Side-chain changes in a minibinder against an ImmA/IrrE family metallo-endopeptidase

The binder covers a surface of aromatic, aliphatic and polar side chains, mostly on strands and loops, of an ImmA/IrrE family metallo-endopeptidase from Lactococcus lactis. The 64-residue binder meets this target through its second and third helices and the loop between them. Binding was never measured; all structures and outcomes come from a predictive model.

Target: MSLISELTIQLNARIIYFDKEFHNLYRDGMMQTFLEQNYIFISNDNSEIQTENILLHEIGHVYHNHRHVDLHSWGWNNRQEAEANKYMIEQRADQWLAQYDWEPEKIDYEAFLNYFELDHCYYRLAEKVFEDINNYNHLGAYEL

Starting binder: MESAEEKVEKALEKLKRVSKGMSKSEKEEFASENVESLFNMISTSPDIEELIEFILEGLREIVE

Modelled complex:
């Protein structure tokens, strides 16, 4: 089963692809709910990795119990978007570290971002996420 | 030429007419079965966010 299939099951969601010629969406993907079924709108020009990133972002909203800022909007505020992006980066950081048995000598943040097809604007967030993972490991697992 | 909004509006009117007389649970199931087809009608429209809202409002009216 593909990761996309696993994530849509986790979201209780169905993906609606739209034509890339409608490129003026407010965001890379959108999620709306009707009668407890989620629908995620994703541009059809996304790679498999990019689609996975979008789904992880949407799971971030669910994980943090985000609600839209008003009843007639699908918009998220800046804090909610930051939390969803952080969730996505955390999941990808775990996948990256798994390749090194969780013990890489140094984190090459540019390589991480390029591997997961993430915009460079995520560089600082990635630094923070990897730093937090390292601090957790030193507190609980590494320095005992 | 028929806009995506006009296509969606006609589809929603047809669904409302077909669902007349159904129970609330039957309307909910019927509406749920049609969500994806309505969303697919607007996959090439430039105003997809507004049209998604329009569709959701129409479907909520059907199930009331």
């Amino acid at each position: 089963m593909s990761l996309i299939s696993e994530l849509t099951i986790q979201l209780n969601a169905r993906i609606i692809y739209f034509d890339k010629e409608f490129h003026n969406l407010y965001r890379d993907g959108m999620m709306q709910t009707f009668l407890e079924q989620n629908y995620i709108f994703i541009s059809n020009d996304n790679s498999e990795i990019q689609t996975e990133n979008i789904l992880l972002h949407e799971i971030g909203h669910v994980y943090h119990n985000h609600r839209h800022v008003d009843l007639h909007s699908w918009g998220w505020n800046n804090r909610q978007e930051a939390e969803a992006n952080k969730y996505m980066i955390e999941q990808r950081a775990d996948q990256w570290l798994a390749q090194y048995d969780w013990e890489p000598e140094k984190i090459d943040y540019e390589a991480f971002l390029n591997y997961f097809e993430l915009d460079h604007c995520y560089y600082r967030l990635a630094e923070k996420v990897f730093e937090d993972i390292n601090n957790y490991n030193h507190l609980g697992a590494y320095e005992l | 030429m028929e806009s995506a909004e006009e296509k969606v509006e006609k589809a929603l009117e047809k669904l409302k007419r077909v669902s007349k007389g159904m129970s609330k649970s039957e309307k909910e199931e019927f509406a749920s079965e049609n969500v994806e087809s309505l969303f697919n009608m607007i996959s090439t429209s430039p105003d997809i966010e507004e049209l998604i809202e329009f569709i959701l409002e129409g479907l909520r009216e059907i199930v009331e």

Each trial modifies the template, the best design so far, and is compared with it. Changed residues are always the binder's, and the partners they touch are the target's.

Trial 1 puts methionine in place of Phe39, which contacts target Ile16, Tyr39 and Phe41, and lysine in place of Leu56, which contacts Gln32 and Phe34. Predicted affinity declines sharply. No reliable complex emerges, plausibly because hydrophobic sites lose a ring and gain a charge.

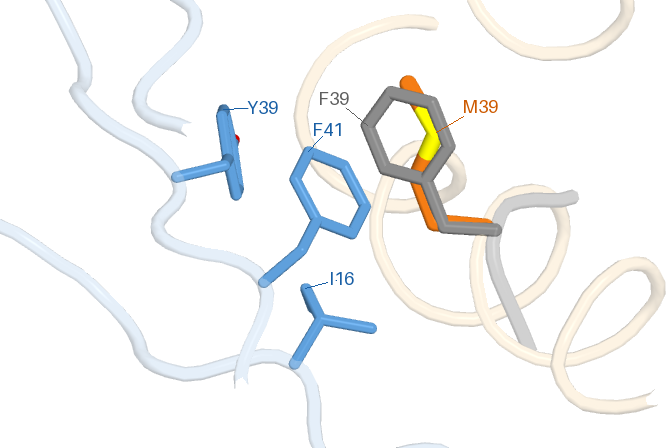
Methionine (new, orange) in place of Phe39 (old, gray), with target Ile16, Tyr39 and Phe41 (blue). Here and below, any dashes link polar atoms that lie close in one sampled model; the text counts only contacts that most of the models share.

Trial 2 puts arginine in place of Ser32, leucine in place of both Ile48 and Glu53, and aspartate in place of Glu57. Of the old residues, only Ile48 has a firm contact, with target Phe18. Binding is predicted to be tighter, and this design becomes the template. Arg32 meets target Leu35, Leu48 adds His23 and Leu25, Leu53 covers His72, Ser73 and Trp74, and Asp57 hydrogen-bonds to His72. The binder's loop trades a backbone bond to Asp19 for bonds to His23. Wider coverage of the target's loops may explain the gain, though no change is isolated.

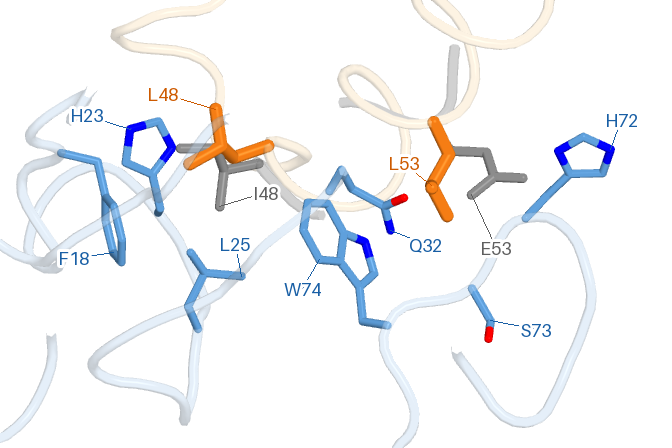
Leucine in place of Ile48 and Glu53, with target Phe18, His23, Leu25, His72 and Trp74.

Trial 3 puts glutamate in place of Pro46, which grazes target Phe22, His23 and Asn24, and leucine in place of Arg60, which rests on Phe34. The pair seems to hurt predicted binding. Glu46 makes a backbone hydrogen bond with Phe22 and Leu60 keeps Phe34, so the contacts do not explain the loss.

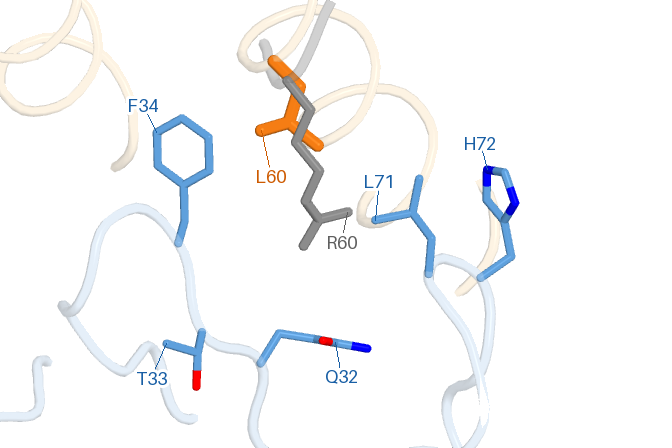
Leucine in place of Arg60, with target Phe34 and His72.

Trial 4 puts leucine in place of Val35 and Ile52, both against target aromatic rings, and glutamine in place of Glu49 and Arg60, whose partners include Arg27 and Phe34 respectively. The variant is predicted to bind less strongly. Both leucines keep their packing, but Gln49 loses the Arg27 salt bridge and Trp74, and Gln60 only skims Phe34. The lost charge pair may contribute.

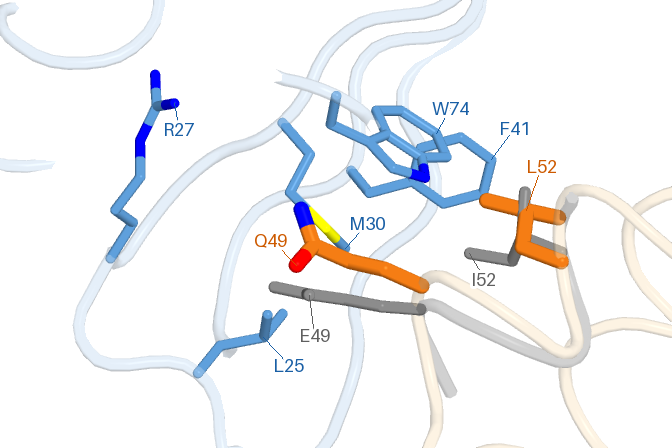
Glutamine in place of Glu49 and leucine in place of Ile52, with target Arg27, Phe41 and Trp74.

Trial 5 puts aspartate in place of Glu28, which touches target Leu35, and glutamate in place of Leu53, which covers His72 through Trp74. These changes are expected to leave the binder less tightly bound. Asp28 keeps its partner, but Glu53 has no lasting contact and the binder shifts, suggesting that this target loop prefers a nonpolar neighbor.

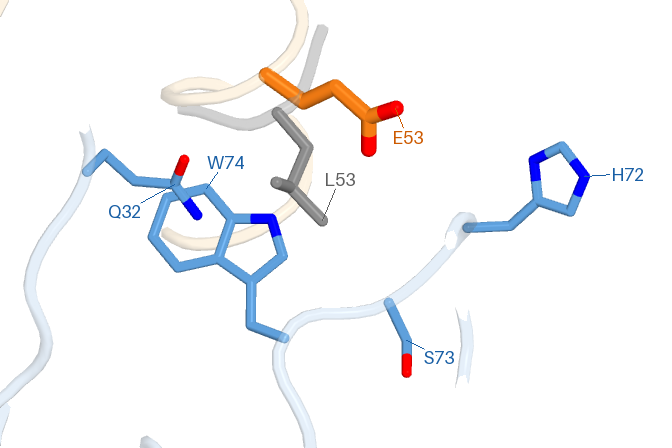
Glutamate in place of Leu53, with target His72, Ser73 and Trp74.

Trial 6 puts tryptophan in place of Phe39, glutamine in place of Ile42, phenylalanine in place of Pro46 and isoleucine in place of Leu48. Phe39 sits on the target's strands, Leu48 contacts Phe18, His23 and Leu25, and the others brush His23. With these swapped in, predicted binding ends up weaker. Trp39 leaves target Tyr39 and Phe41 for Phe18 and His23, and binder Glu36 loses its salt bridge to Arg14. The larger ring may not fit the original site.

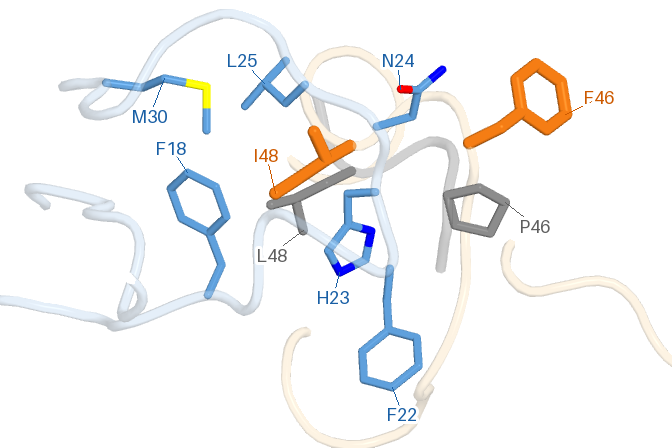
Isoleucine in place of Leu48 and phenylalanine in place of Pro46, with target Phe18, His23, Leu25 and Met30.

Trial 7 puts isoleucine in place of Ala31 and valine in place of Leu56, both on target Phe34, with asparagine in place of Ser43 and serine in place of Asp57, which bond to His23 and His72 respectively. Computed affinity falls steeply. Ile31 keeps Phe34 and Asn43 moves to Phe18 and Asp19, but Val56 scarcely reaches the target and Ser57 loses His72. Shorter side chains may loosen the third helix's modelled hold.

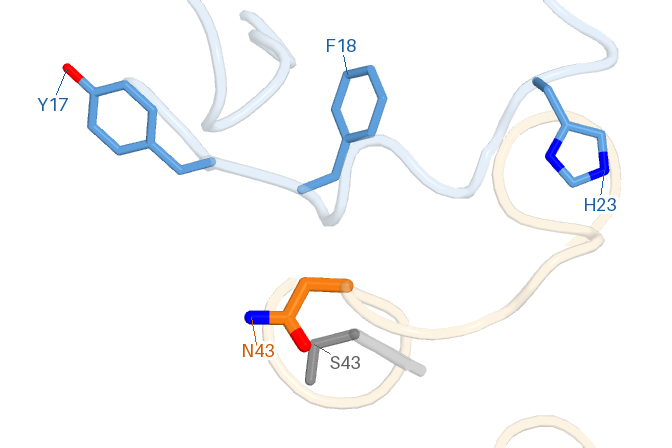
Asparagine in place of Ser43, with target Tyr17, Phe18 and His23.

Trial 8 puts asparagine in place of Ala31, isoleucine in place of Phe39, aspartate in place of Glu49 and histidine in place of Leu53. The first two positions touch the target's strands, and the others share Trp74. Modelled binding is far looser. The binder cannot be placed with confidence, perhaps because packing suffers on both helices.

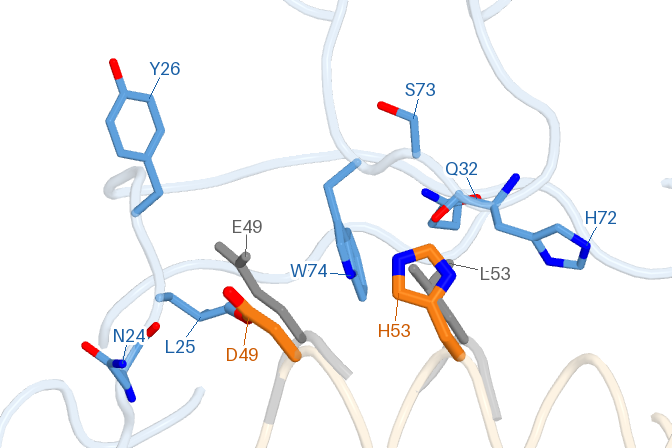
Aspartate in place of Glu49 and histidine in place of Leu53, with target Leu25, His72 and Trp74.

Trial 9 puts leucine in place of Glu28, serine in place of Glu36, isoleucine in place of Leu48 and alanine in place of Asp57. Their target partners include Leu35, Arg14, Phe18 and His72 respectively. The set seems to hurt modelled binding badly. Leu28 and Ile48 preserve their contacts, so the lost Arg14 salt bridge and His72 hydrogen bond are the likelier causes.

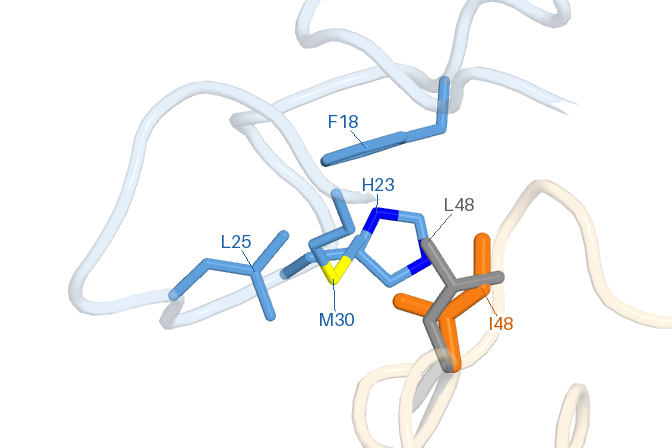
Isoleucine in place of Leu48, with target Phe18, His23 and Leu25.

Trial 10 puts asparagine in place of both Ser43, bonded to target His23, and Leu56, lying against Gln32 and Phe34. The variant is expected to bind much less strongly. Asn43 adds Phe18 and Asp19, while Asn56 hydrogen-bonds to Gln32 but leaves Phe34. A polar bond appears to be a poor substitute for covering that ring.

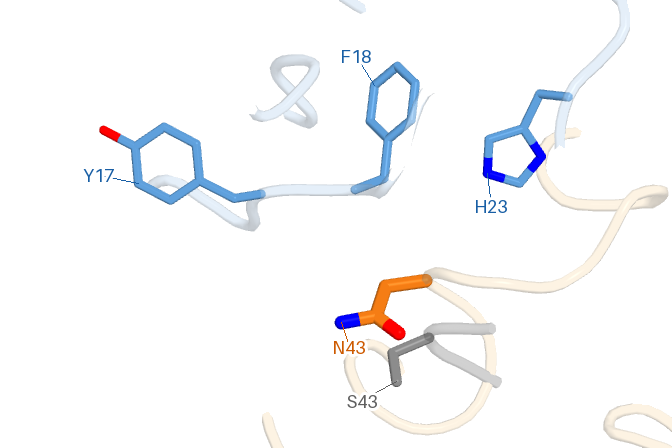
Asparagine in place of Ser43, with target Tyr17, Phe18 and His23.

Trial 11 puts aspartate in place of Glu28, on target Leu35, and glycine in place of Glu49, which touches Leu25, Arg27, Met30 and Trp74. Predicted affinity declines. Asp28 holds its contact, whereas Gly49 keeps only the backbone bond to Trp74. Glutamate presumably supplies useful packing as well as charge.

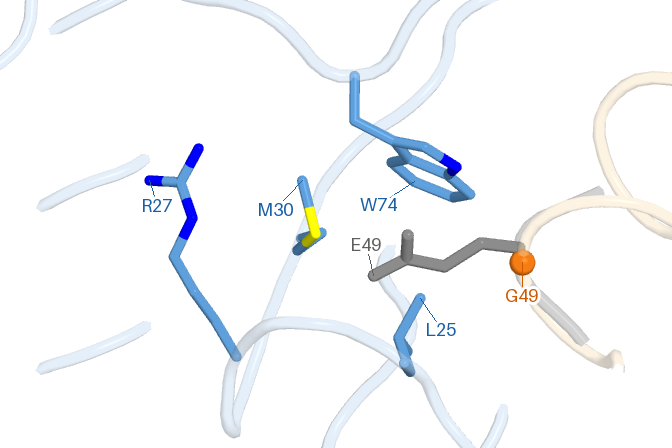
Glycine in place of Glu49, with target Leu25, Arg27, Met30 and Trp74.

Trial 12 puts isoleucine in place of Val35, on target Phe34 and Tyr39, and glutamine in place of Arg60, also on Phe34. Computed binding is about on par with the template, which is retained. Ile35 keeps both rings and Gln60 only grazes Phe34, so the changes may be tolerated or may offset each other.

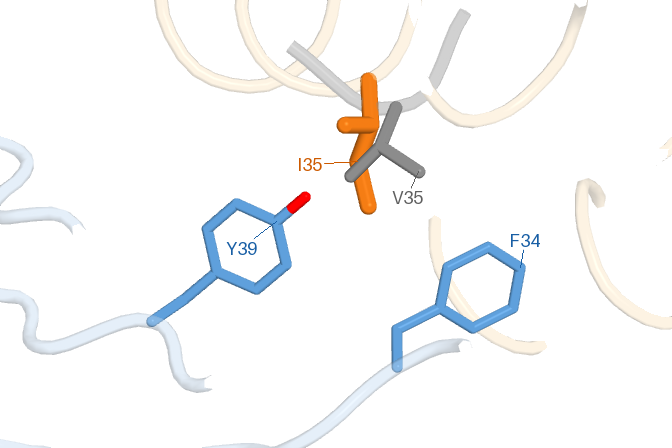
Isoleucine in place of Val35, with target Phe34 and Tyr39.

Trial 13 puts lysine in place of Val35, tyrosine in place of Glu36, methionine in place of Glu49 and arginine in place of Ile52. The glutamates pair with target arginines, and the others lie against aromatic rings. The combination seems to hurt predicted binding severely. No dependable arrangement results, plausibly because both salt bridges are removed while charges enter hydrophobic sites.

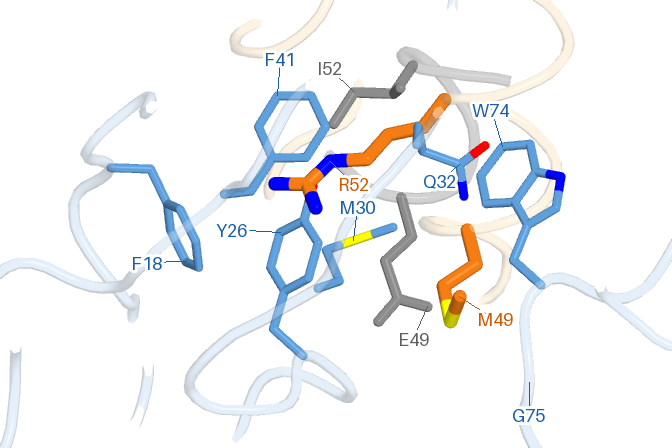
Methionine in place of Glu49 and arginine in place of Ile52, with target Met30, Phe41 and Trp74.

Trial 14 puts tyrosine in place of Arg32, on target Leu35, and arginine in place of Leu56, on target Gln32 and Phe34. The variant is predicted to bind far less strongly. Its placement is uncertain, as in trial 1, consistent with binder position 56 tolerating positive charge poorly.

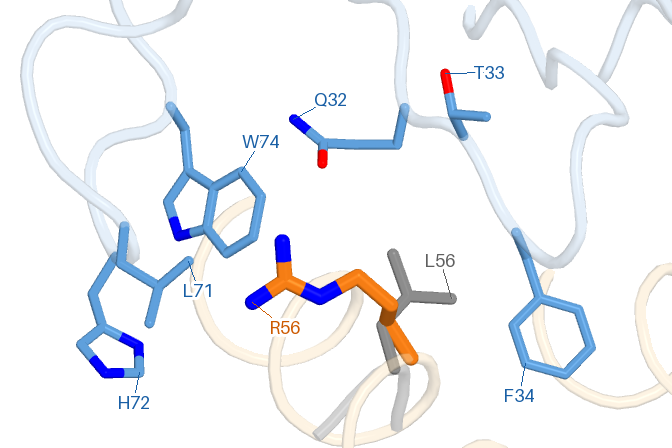
Arginine in place of Leu56, with target Gln32, Phe34 and Trp74.

Trial 15 puts isoleucine in place of Val35, on target Phe34 and Tyr39, and leucine in place of Ser43, whose backbone bonds to His23. The pair is predicted to leave the binder more tightly bound, and both changes enter the template. The old contacts persist, Leu43 reaches Ile16, and binder Glu36 adds Tyr39. Given trial 12, the new hydrophobic contact at Leu43 is a plausible cause, but it is not tested alone.

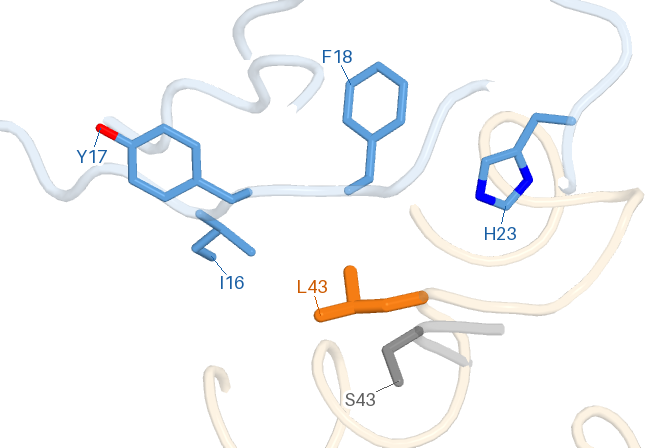
Leucine in place of Ser43, with target Ile16, Phe18 and His23.

Trial 16 puts leucine in place of Ile35, on target Phe34 and Tyr39, and arginine in place of Leu53, on His72 and Trp74. With both swapped in, modelled binding ends up much weaker. The new leucine keeps both rings, but Arg53 hardly engages, and binder Glu49 and Asp57 lose hydrogen bonds to Trp74 and His72 respectively. The long, charged side chain may unsettle its neighbors.

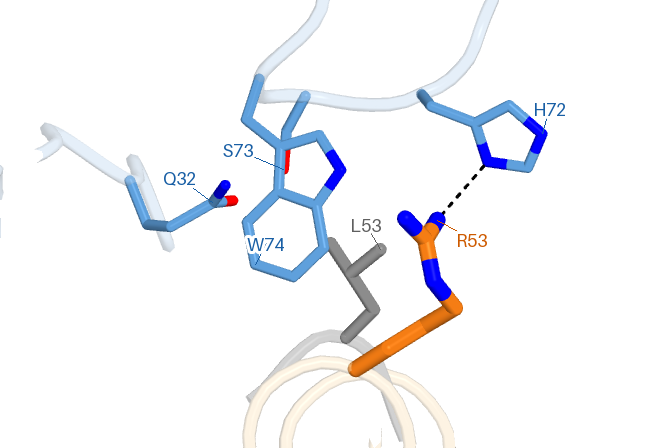
Arginine in place of Leu53, with target His72, Ser73 and Trp74.

Trial 17 puts leucine in place of Arg32, glutamine in place of Glu36, tryptophan in place of Glu49 and tyrosine in place of Asp57. Their target partners include Leu35, Arg14, Arg27 and His72 respectively. Expected affinity declines. Leu32 adds Phe34, Gln36 meets Ile16 and Trp49 adds Phe18 and Phe41, but this packing apparently cannot make up for losing both salt bridges and the hydrogen bonds to His72.

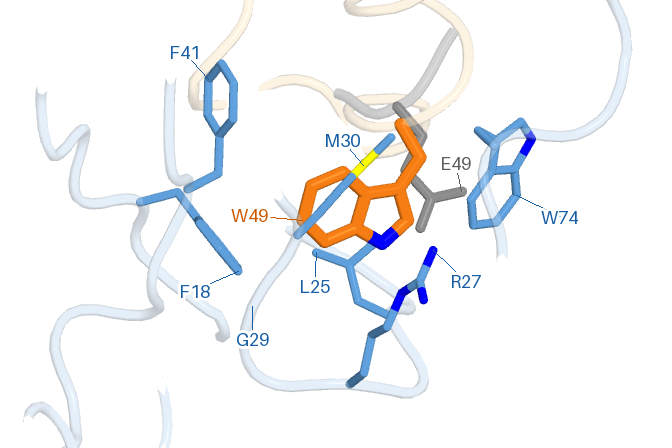
Tryptophan in place of Glu49, with target Phe18, Arg27, Met30, Phe41 and Trp74.

The best design comes from trial 15 and carries Arg32, Ile35, Leu43, Leu48, Leu53 and Asp57. It is predicted to bind far better than the start, through a confidently modelled interface.

Final binder: MESAEEKVEKALEKLKRVSKGMSKSEKEEFARENIESLFNMILTSPDLEELILFILDGLREIVE

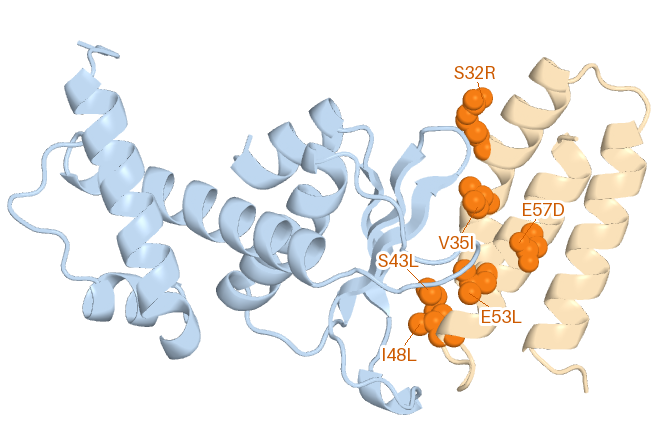
The final complex, with the target pale blue, the binder pale orange and side chains that differ from the start as orange spheres.

The predictions favor a hydrophobic binder face. Ala31, Ile35, Leu56 and Leu59 surround target Phe34, and Phe39 covers target Ile16, Tyr39 and Phe41. Binder Ile52 and Leu53 meet Trp74, while Leu43 and Leu48 extend the face to Ile16 and Phe18. Around it, the predictions favor acidic Glu36, Glu49 and Asp57 opposite target Arg14, Arg27 and His72, with the loop backbone bonded to His23. Although every trial combines changes, the computed trends argue against charged or polar residues at binder positions 53 and 56, shortening Leu56, replacing Phe39, and trading the acidic contacts for bulk.